The target is a heavy-metal-associated domain-containing protein from Micromonosporaceae; the sequence here may be just one domain of it.

Target sequence: MHEAVTYHLIVSGLSGVLDAVSVNDTLQGLPGVHHAHTSARTGRCVVDADPTTCDPQQLATALTIAGYPTEVEHP

The binder is an antibody Fv, numbered sequentially along each chain.

Starting design: VH: EVKLLESGGGLVKPGGSLKLSCTASGISFGTKATSWVRQIPEKRLEWVASITTGDSTNYPDSVAGRFTISRDNVRNILYLQMSSLRSEDTALYYCARGDSLSYWGQGTLVTVSS VL: DIVMTQAAFSNPVTLGTSASISCRSTKSLADFDGDIDLYWYLQKPGQSPQLLIYQNDKRASGVPNRFSSSGSGTDFTLRISRVEAEDVGVYYCAQMLTLPITFGGGTKLEIK

Predicted starting complex, target first:
């Protein structure tokens, strides 16, 4: 059993709450994603994921393709 | 003054298709999320489609695969293409604009009946 | 899906007194920033819905300050002080935290 990790993303292109909802739905449909939350106000996105099946750059790429330019936030 | 106006409703047989339109004045559809919400005969409100400024579209399971939201930002028109219509799709259909569904039209009635 | 629950009728109120309308969600509506994605709409007789309250406690433009909303977690209350005849209608709560966007069944405000 793999330990879940938390990824942090910065999402652009959000014009309001419906965009944030669409981002969460997109992420939660991807393999290895357990949970996602996005702030429409700040673009900060927090993703709980299985690191063996889910790579944070793949998440950022998926959101960018969906029309929400996204970067991985690293410490 | 913001005004939204729906059109295209009518009587259709089960399995049929309709395309609804919503026109707007005083506000642009391209700058905020825009949605279709229907009001079912028991007076329940049900969200049926949204399109974001980035053209992401979302639908509930009840209409997914049968309804398509789109918009023409040049003409400032929002559309809902409905197909494979069922009797339970009978409702008054509103367009609503904004992240908080801030502006609503008057609705256009769709009746699906044999 | 997050289910939003309202009683179909409020207790009838006398003009000029206060009314309260309750809404309950099956999950907390707070996001990780503390914003609460709870909305209130009024549908007056023969009209389309109109936004009253957004994000739990913010009044929409043009809404009188006698309308207020509070709550947290899963329990929310819309309060109307000094009820007027024009307040008659059906009040809907809604959540926009998760898809599908869902509405309560509506609460009809009645005047004695």

The target's site centres on a helix carrying V17, L18, D19, V21, S22 and D25, preceded by a loop with S15 and G16. Nearby lie strands bearing H37, S39 and R44, a loop with R41, and the stretch from A66 to Y68. All structures and outcomes here are computed, not measured. Each step is compared with the template, the best design up to that point.

## Step 1: heavy-chain S50A, light-chain D35N and L99S

Predicted affinity for the target after heavy-chain S50A with light-chain D35N and L99S is about unchanged. In the template, heavy-chain S50 grazes target L18, light-chain D35 forms a salt bridge with target R41, and light-chain L99 rests on target V21 and D25. The variant cannot be placed reliably, so its contacts are unknown. The starting design remains the template.

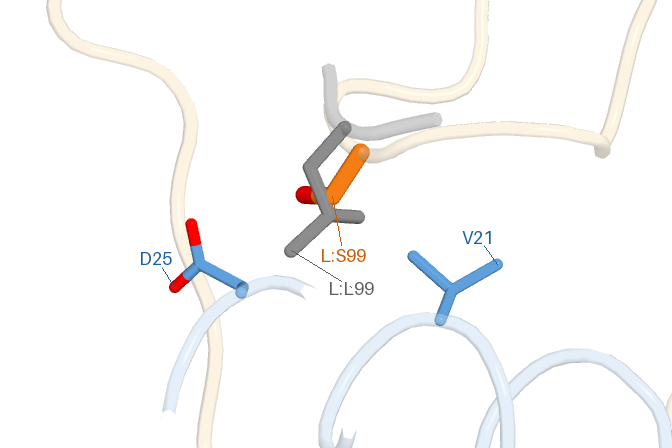
Light-chain L99S near target V21 and D25, with the variant laid onto the earlier pose, the old side chain gray, the new one orange and target residues blue. Only one of the repeated predictions is pictured each time, with dashes for its possible hydrogen bonds; a bond that most other predictions lack is treated as absent in the text.

## Step 2: light-chain D35G

With light-chain D35G installed, the design is expected to be an equivalent binder. Glycine gives up the CDR-L1 salt bridge and hardly reaches target R41. Heavy-chain D99 gains contact with target S15, and light-chain M96 with target V17, which may offset the loss. The template stays.

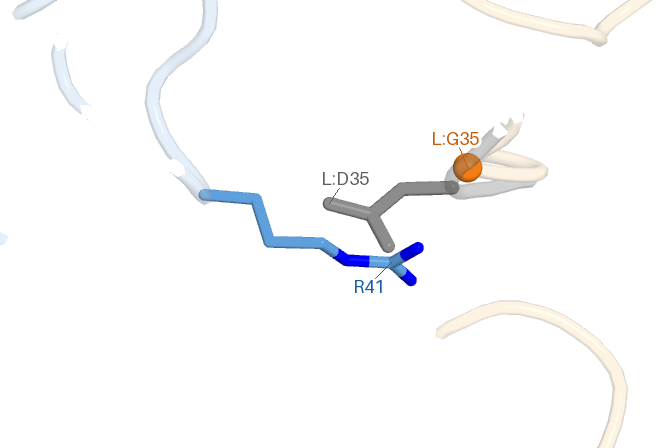
Light-chain D35G near target R41, with the old binder laid onto the new pose.

## Step 3: light-chain Q55H

Compared with the template, the binder carrying light-chain Q55H shows essentially no change in predicted affinity. This CDR-L2 glutamine only brushes target V17, and histidine makes no lasting contact, suggesting a peripheral position. Light-chain D35 and M96 gain packing on target R41 and V17 respectively, while light-chain K58 comes near the like-charged R41. The replacement is not kept.

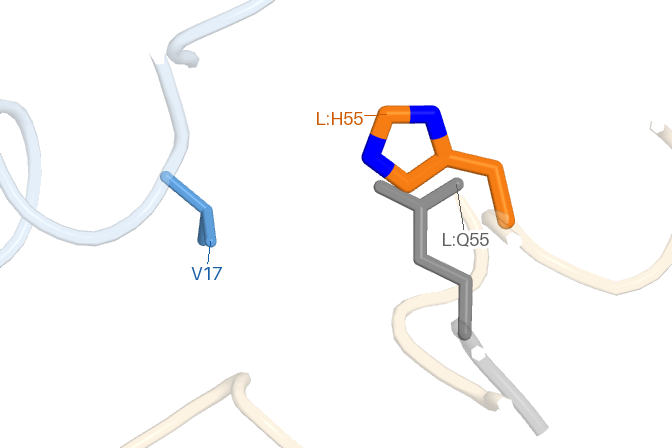
Light-chain Q55H near target V17.

## Step 4: light-chain D35L

Light-chain D35L appears neutral in the prediction. Leucine cannot form aspartate's salt bridge with target R41, but the variant's pose is too uncertain to show what it does instead. The template is unchanged.

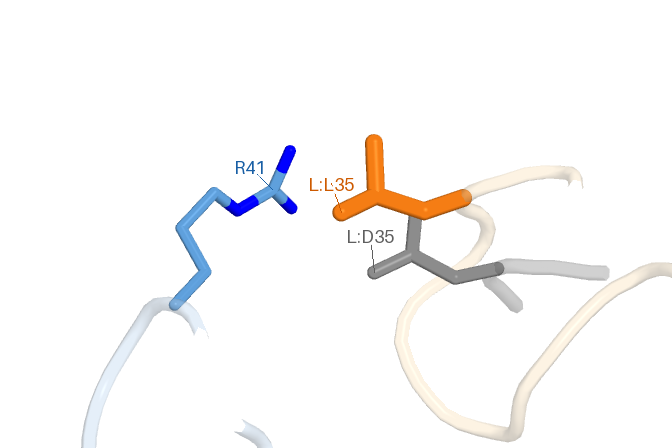
Light-chain D35L near target R41.

## Step 5: heavy-chain T53A

Modelled affinity after heavy-chain T53A is about the same. The CDR-H2 threonine makes only glancing contact with target S15, so its hydroxyl may contribute little in this template. The alanine variant has no dependable pose and is set aside.

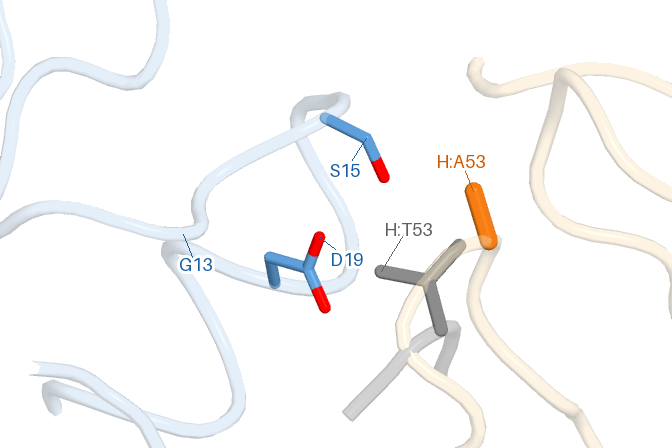
Heavy-chain T53A near target G13, S15 and D19.

## Step 6: light-chain D35Y

With light-chain D35Y, the design is predicted to bind about equally well. Tyrosine trades the salt bridge for a hydrogen bond and packing against target R41. Along with the glycine and leucine results, this suggests the charge is dispensable in the starting design, which remains the template.

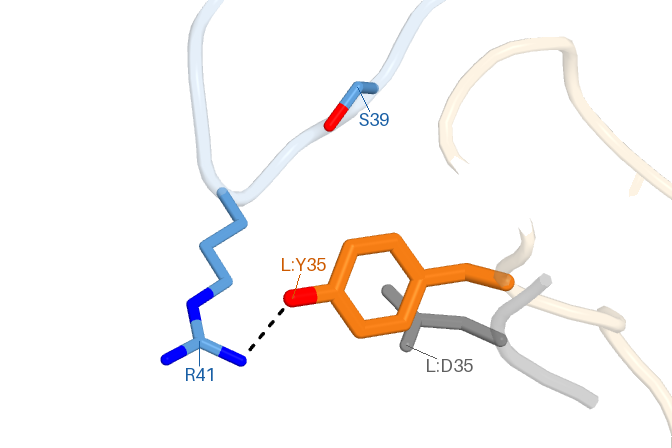
Light-chain D35Y near target S39 and R41.

## Step 7: heavy-chain T52V

Against the template, the binder carrying heavy-chain T52V shows a large gain in predicted affinity. In CDR-H2, threonine lies against target D19, whereas valine reaches target L18, D19 and S22. Neighbouring heavy-chain T53 now hydrogen-bonds to target D19 through side chain and backbone, and to target Y68 through its backbone. Exchanging a hydroxyl for a methyl keeps the shape and probably seats the loop better against the nonpolar L18. This becomes the template.

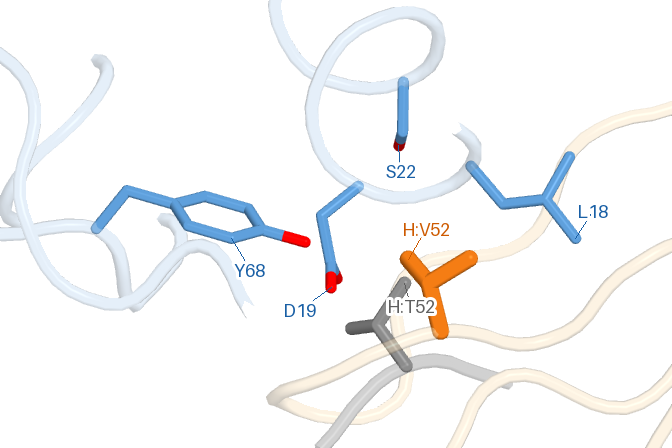
Heavy-chain T52V near target L18, D19, S22 and Y68.

## Step 8: heavy-chain V52T, light-chain D37N and L99M

In the model, heavy-chain V52T with light-chain D37N and L99M appears to compromise binding. The restored threonine hydrogen-bonds to target D19 and Y68 but loses packing on target L18 and S22, and heavy-chain T53 loses its hydrogen bonds. The light-chain replacements keep their predecessors' contacts, marginally with target V17 at position 37 and with target V21 and D25 at 99. Given step 7, the reversion is the likeliest cause. None is kept.

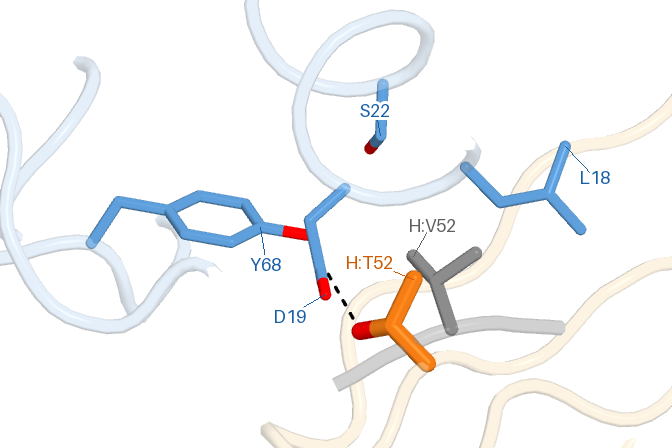
Heavy-chain V52T near target L18, D19, S22 and Y68.

## Step 9: heavy-chain D99Q

Predicted affinity after heavy-chain D99Q is improved. The CDR-H3 aspartate contacts target G16 and the L18 backbone, but sits close to the like-charged target D19. Glutamine hydrogen-bonds to the D19 side chain and the target backbone from V17 to D19, and packs against target S15, G16 and L18. A neutral amide probably relieves repulsion while suiting the exposed backbone at the start of the helix. Although heavy-chain T53 loses its bond to target Y68, this becomes the template.

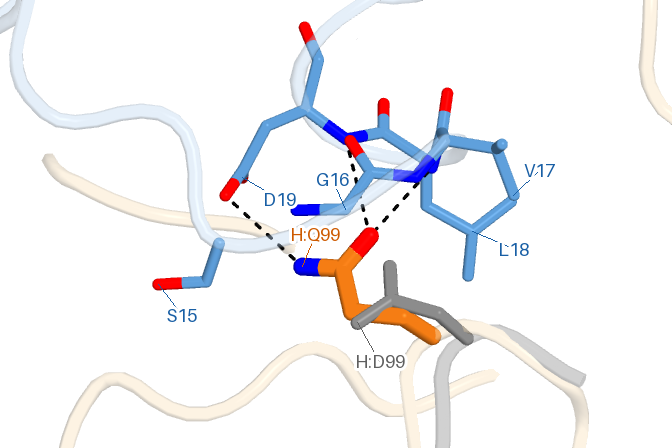
Heavy-chain D99Q near target S15, G16, V17, L18 and D19.

## Step 10: light-chain D35N

With light-chain D35N installed, the design is expected to be an inferior binder. Asparagine still packs against target R41, but a hydrogen bond replaces the salt bridge. The charge seems to matter in this template although it did not at the start, perhaps because the interface is now better seated. Aspartate stays.

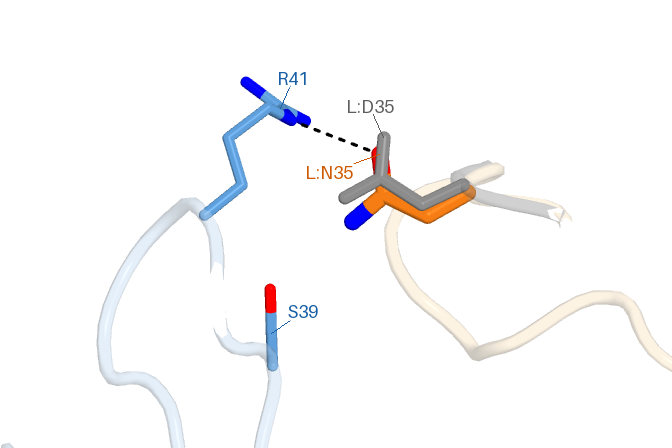
Light-chain D35N near target S39 and R41.

## Step 11: heavy-chain A33P

Relative to the template, the binder carrying heavy-chain A33P shows a loss of predicted affinity. Both residues touch target L18 from CDR-H1, but with proline, heavy-chain Q99 no longer packs against that leucine. The rigid ring may disturb the fit around it. Alanine is retained.

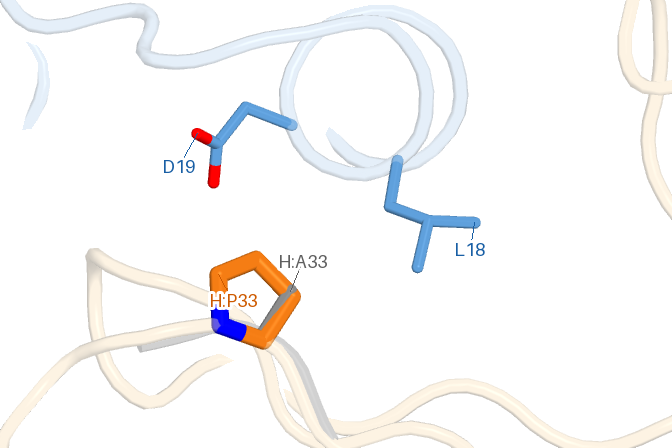
Heavy-chain A33P near target L18 and D19.

## Step 12: heavy-chain V52L

Heavy-chain V52L appears to weaken binding in the prediction. Leucine keeps contact with target L18 but loses target S22, while heavy-chain S56 gains a hydrogen bond to the target A66 backbone. Since threonine also fares worse, the position seems to need both valine's nonpolar surface and its compact shape. Valine stays.

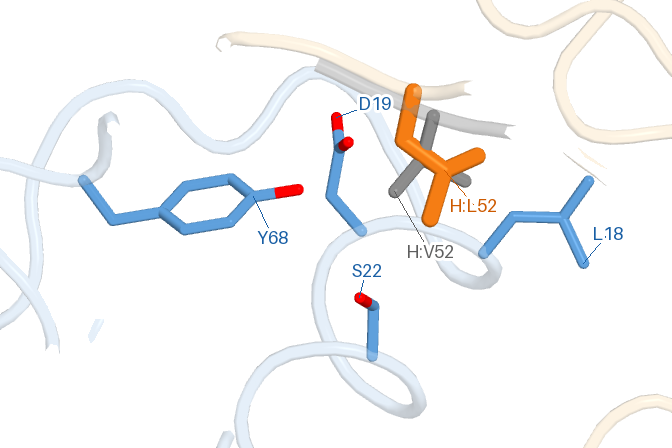
Heavy-chain V52L near target L18, D19, S22 and Y68.

## Step 13: heavy-chain Q99F

Computed affinity after heavy-chain Q99F is reduced. Phenylalanine packs against target S15, G16, A40 and R41 and keeps a backbone bond to target V17, but its ring cannot reproduce the amide's hydrogen bonds. Other heavy-chain residues gain contacts at target G13 and S15, while heavy-chain N58 loses its bond to target D25 and packing on target S22. The polar losses probably outweigh the gains. Glutamine stays.

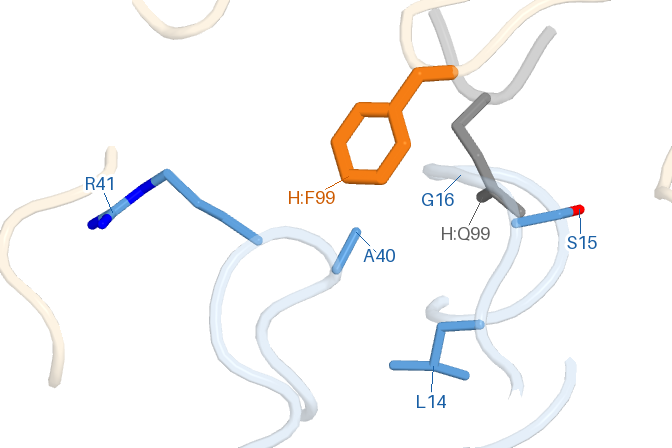
Heavy-chain Q99F near target L14, S15, G16, A40 and R41, with the old binder laid onto the new pose.

## Step 14: heavy-chain N58Q

With heavy-chain N58Q, the design is predicted to be a far poorer binder. The CDR-H2 asparagine hydrogen-bonds to target S22 and D25, whereas glutamine retains only the S22 contacts. One extra methylene apparently puts the amide out of position to bridge these neighbouring turns of the helix. The replacement is dropped.

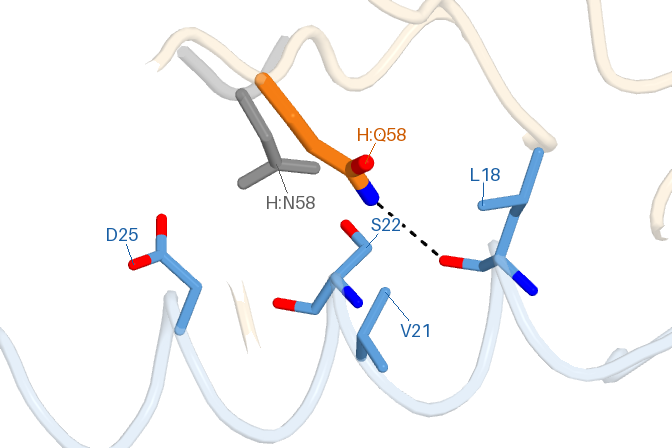
Heavy-chain N58Q near target L18, V21, S22 and D25.

## Step 15: heavy-chain G98N, light-chain D35P and L99N

Compared with the template, the binder carrying heavy-chain G98N with light-chain D35P and L99N shows a large loss of predicted affinity. Heavy-chain position 98 still just skims target L18, and light-chain N99 still meets target V21 and D25, though with a polar side chain. Proline loses target R41, and neighbouring light-chain F32 and D33 lose packing on target S39, with F32 also leaving target R44. Disruption of CDR-L1 is plausible, but no single replacement can be blamed. None is kept.

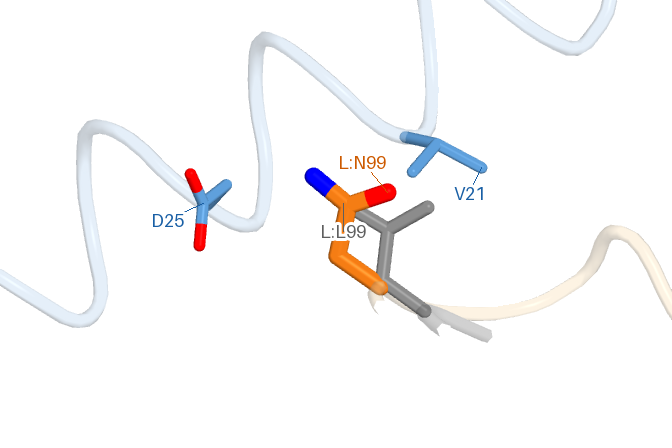
Light-chain L99N near target V21 and D25.

## Step 16: heavy-chain L101V, light-chain Y39I and L99I

In the model, heavy-chain L101V with light-chain Y39I and L99I appears to compromise binding. Heavy-chain position 101 stays at the fringe of target L18, light-chain position 39 loses its faint contact with target V17, and light-chain I99 covers target V21 and D25 as leucine did. Heavy-chain Q99 even gains a bond to the target G16 backbone. These contacts do not explain the decline. The template stands.

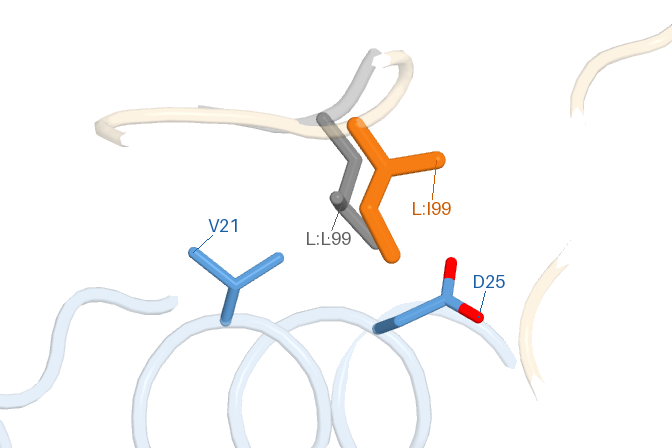
Light-chain L99I near target V21 and D25.

## Step 17: heavy-chain Q99L

Predicted affinity after heavy-chain Q99L is greatly reduced. Leucine packs against target L18 and D19 without any of glutamine's hydrogen bonds, and the binder adopts a different pose. As with phenylalanine, nonpolar bulk seems a poor substitute for an amide at the start of the helix. Glutamine is retained.

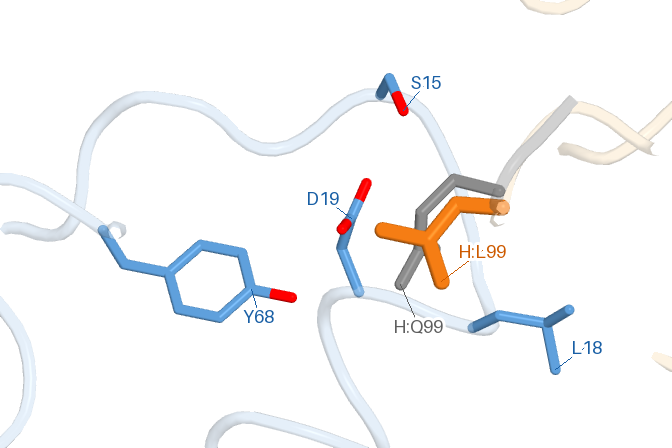
Heavy-chain Q99L near target S15, L18, D19 and Y68, with the old binder laid onto the new pose.

## Step 18: heavy-chain G54A, light-chain M96I and L97Y

With heavy-chain G54A and light-chain M96I and L97Y installed, the design is expected to be a superior binder. In CDR-H2, glycine scarcely reaches target A66, whereas alanine packs against target G67 and Y68 and hydrogen-bonds to Y68 through its backbone. In CDR-L3, isoleucine extends methionine's contact with target V17 to V21, and tyrosine replaces leucine against target H37. Fuller packing may explain the gain, but the individual contributions are unknown. All three are kept.

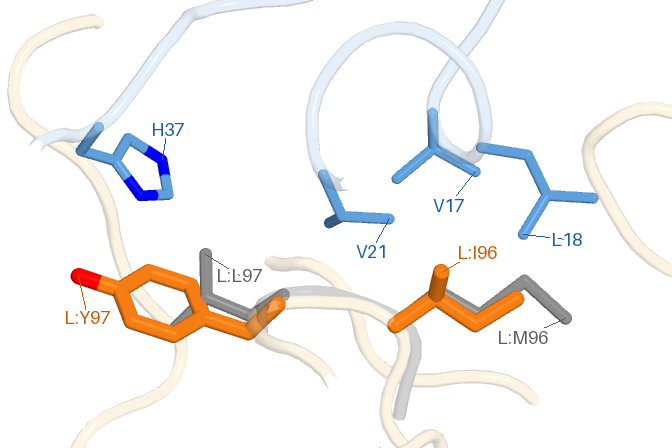
Light-chain M96I and L97Y near target V17, L18, V21 and H37.

## The final design and its interface

The best design overall comes from step 18 and carries heavy-chain T52V, G54A and D99Q with light-chain M96I and L97Y. It is predicted to bind far better than the starting design, with a confidently modelled interface.

Final design: VH: EVKLLESGGGLVKPGGSLKLSCTASGISFGTKATSWVRQIPEKRLEWVASIVTADSTNYPDSVAGRFTISRDNVRNILYLQMSSLRSEDTALYYCARGQSLSYWGQGTLVTVSS VL: DIVMTQAAFSNPVTLGTSASISCRSTKSLADFDGDIDLYWYLQKPGQSPQLLIYQNDKRASGVPNRFSSSGSGTDFTLRISRVEAEDVGVYYCAQIYTLPITFGGGTKLEIK

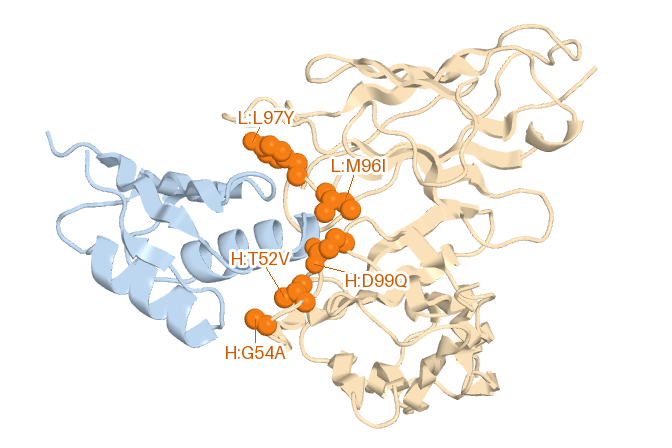
The whole final complex, with the target pale blue, the binder pale orange and the side chains that differ from the start as orange spheres.

The predictions favor close nonpolar packing on the target helix, flanked by precisely placed amides. Target L18 is met by heavy-chain A33 and V52 and light-chain I101, and target V21 by light-chain I96 and L99. Heavy-chain 52 does best as compact, nonpolar valine. Heavy-chain 99 favors glutamine, which bonds to target D19 and the backbone leading up to it, and heavy-chain 58 favors the short asparagine that bridges target S22 and D25.

At the edges, light-chain F32 and D33 engage the target around S39 and R44, and the improved interface favors an acid at light-chain 35 facing target R41. Heavy-chain A54 and light-chain I96 and Y97 are supported only as a set.

The predictions argue against an acid or a large nonpolar side chain at heavy-chain 99, threonine or leucine at heavy-chain 52, a longer amide at heavy-chain 58, and proline at heavy-chain 33.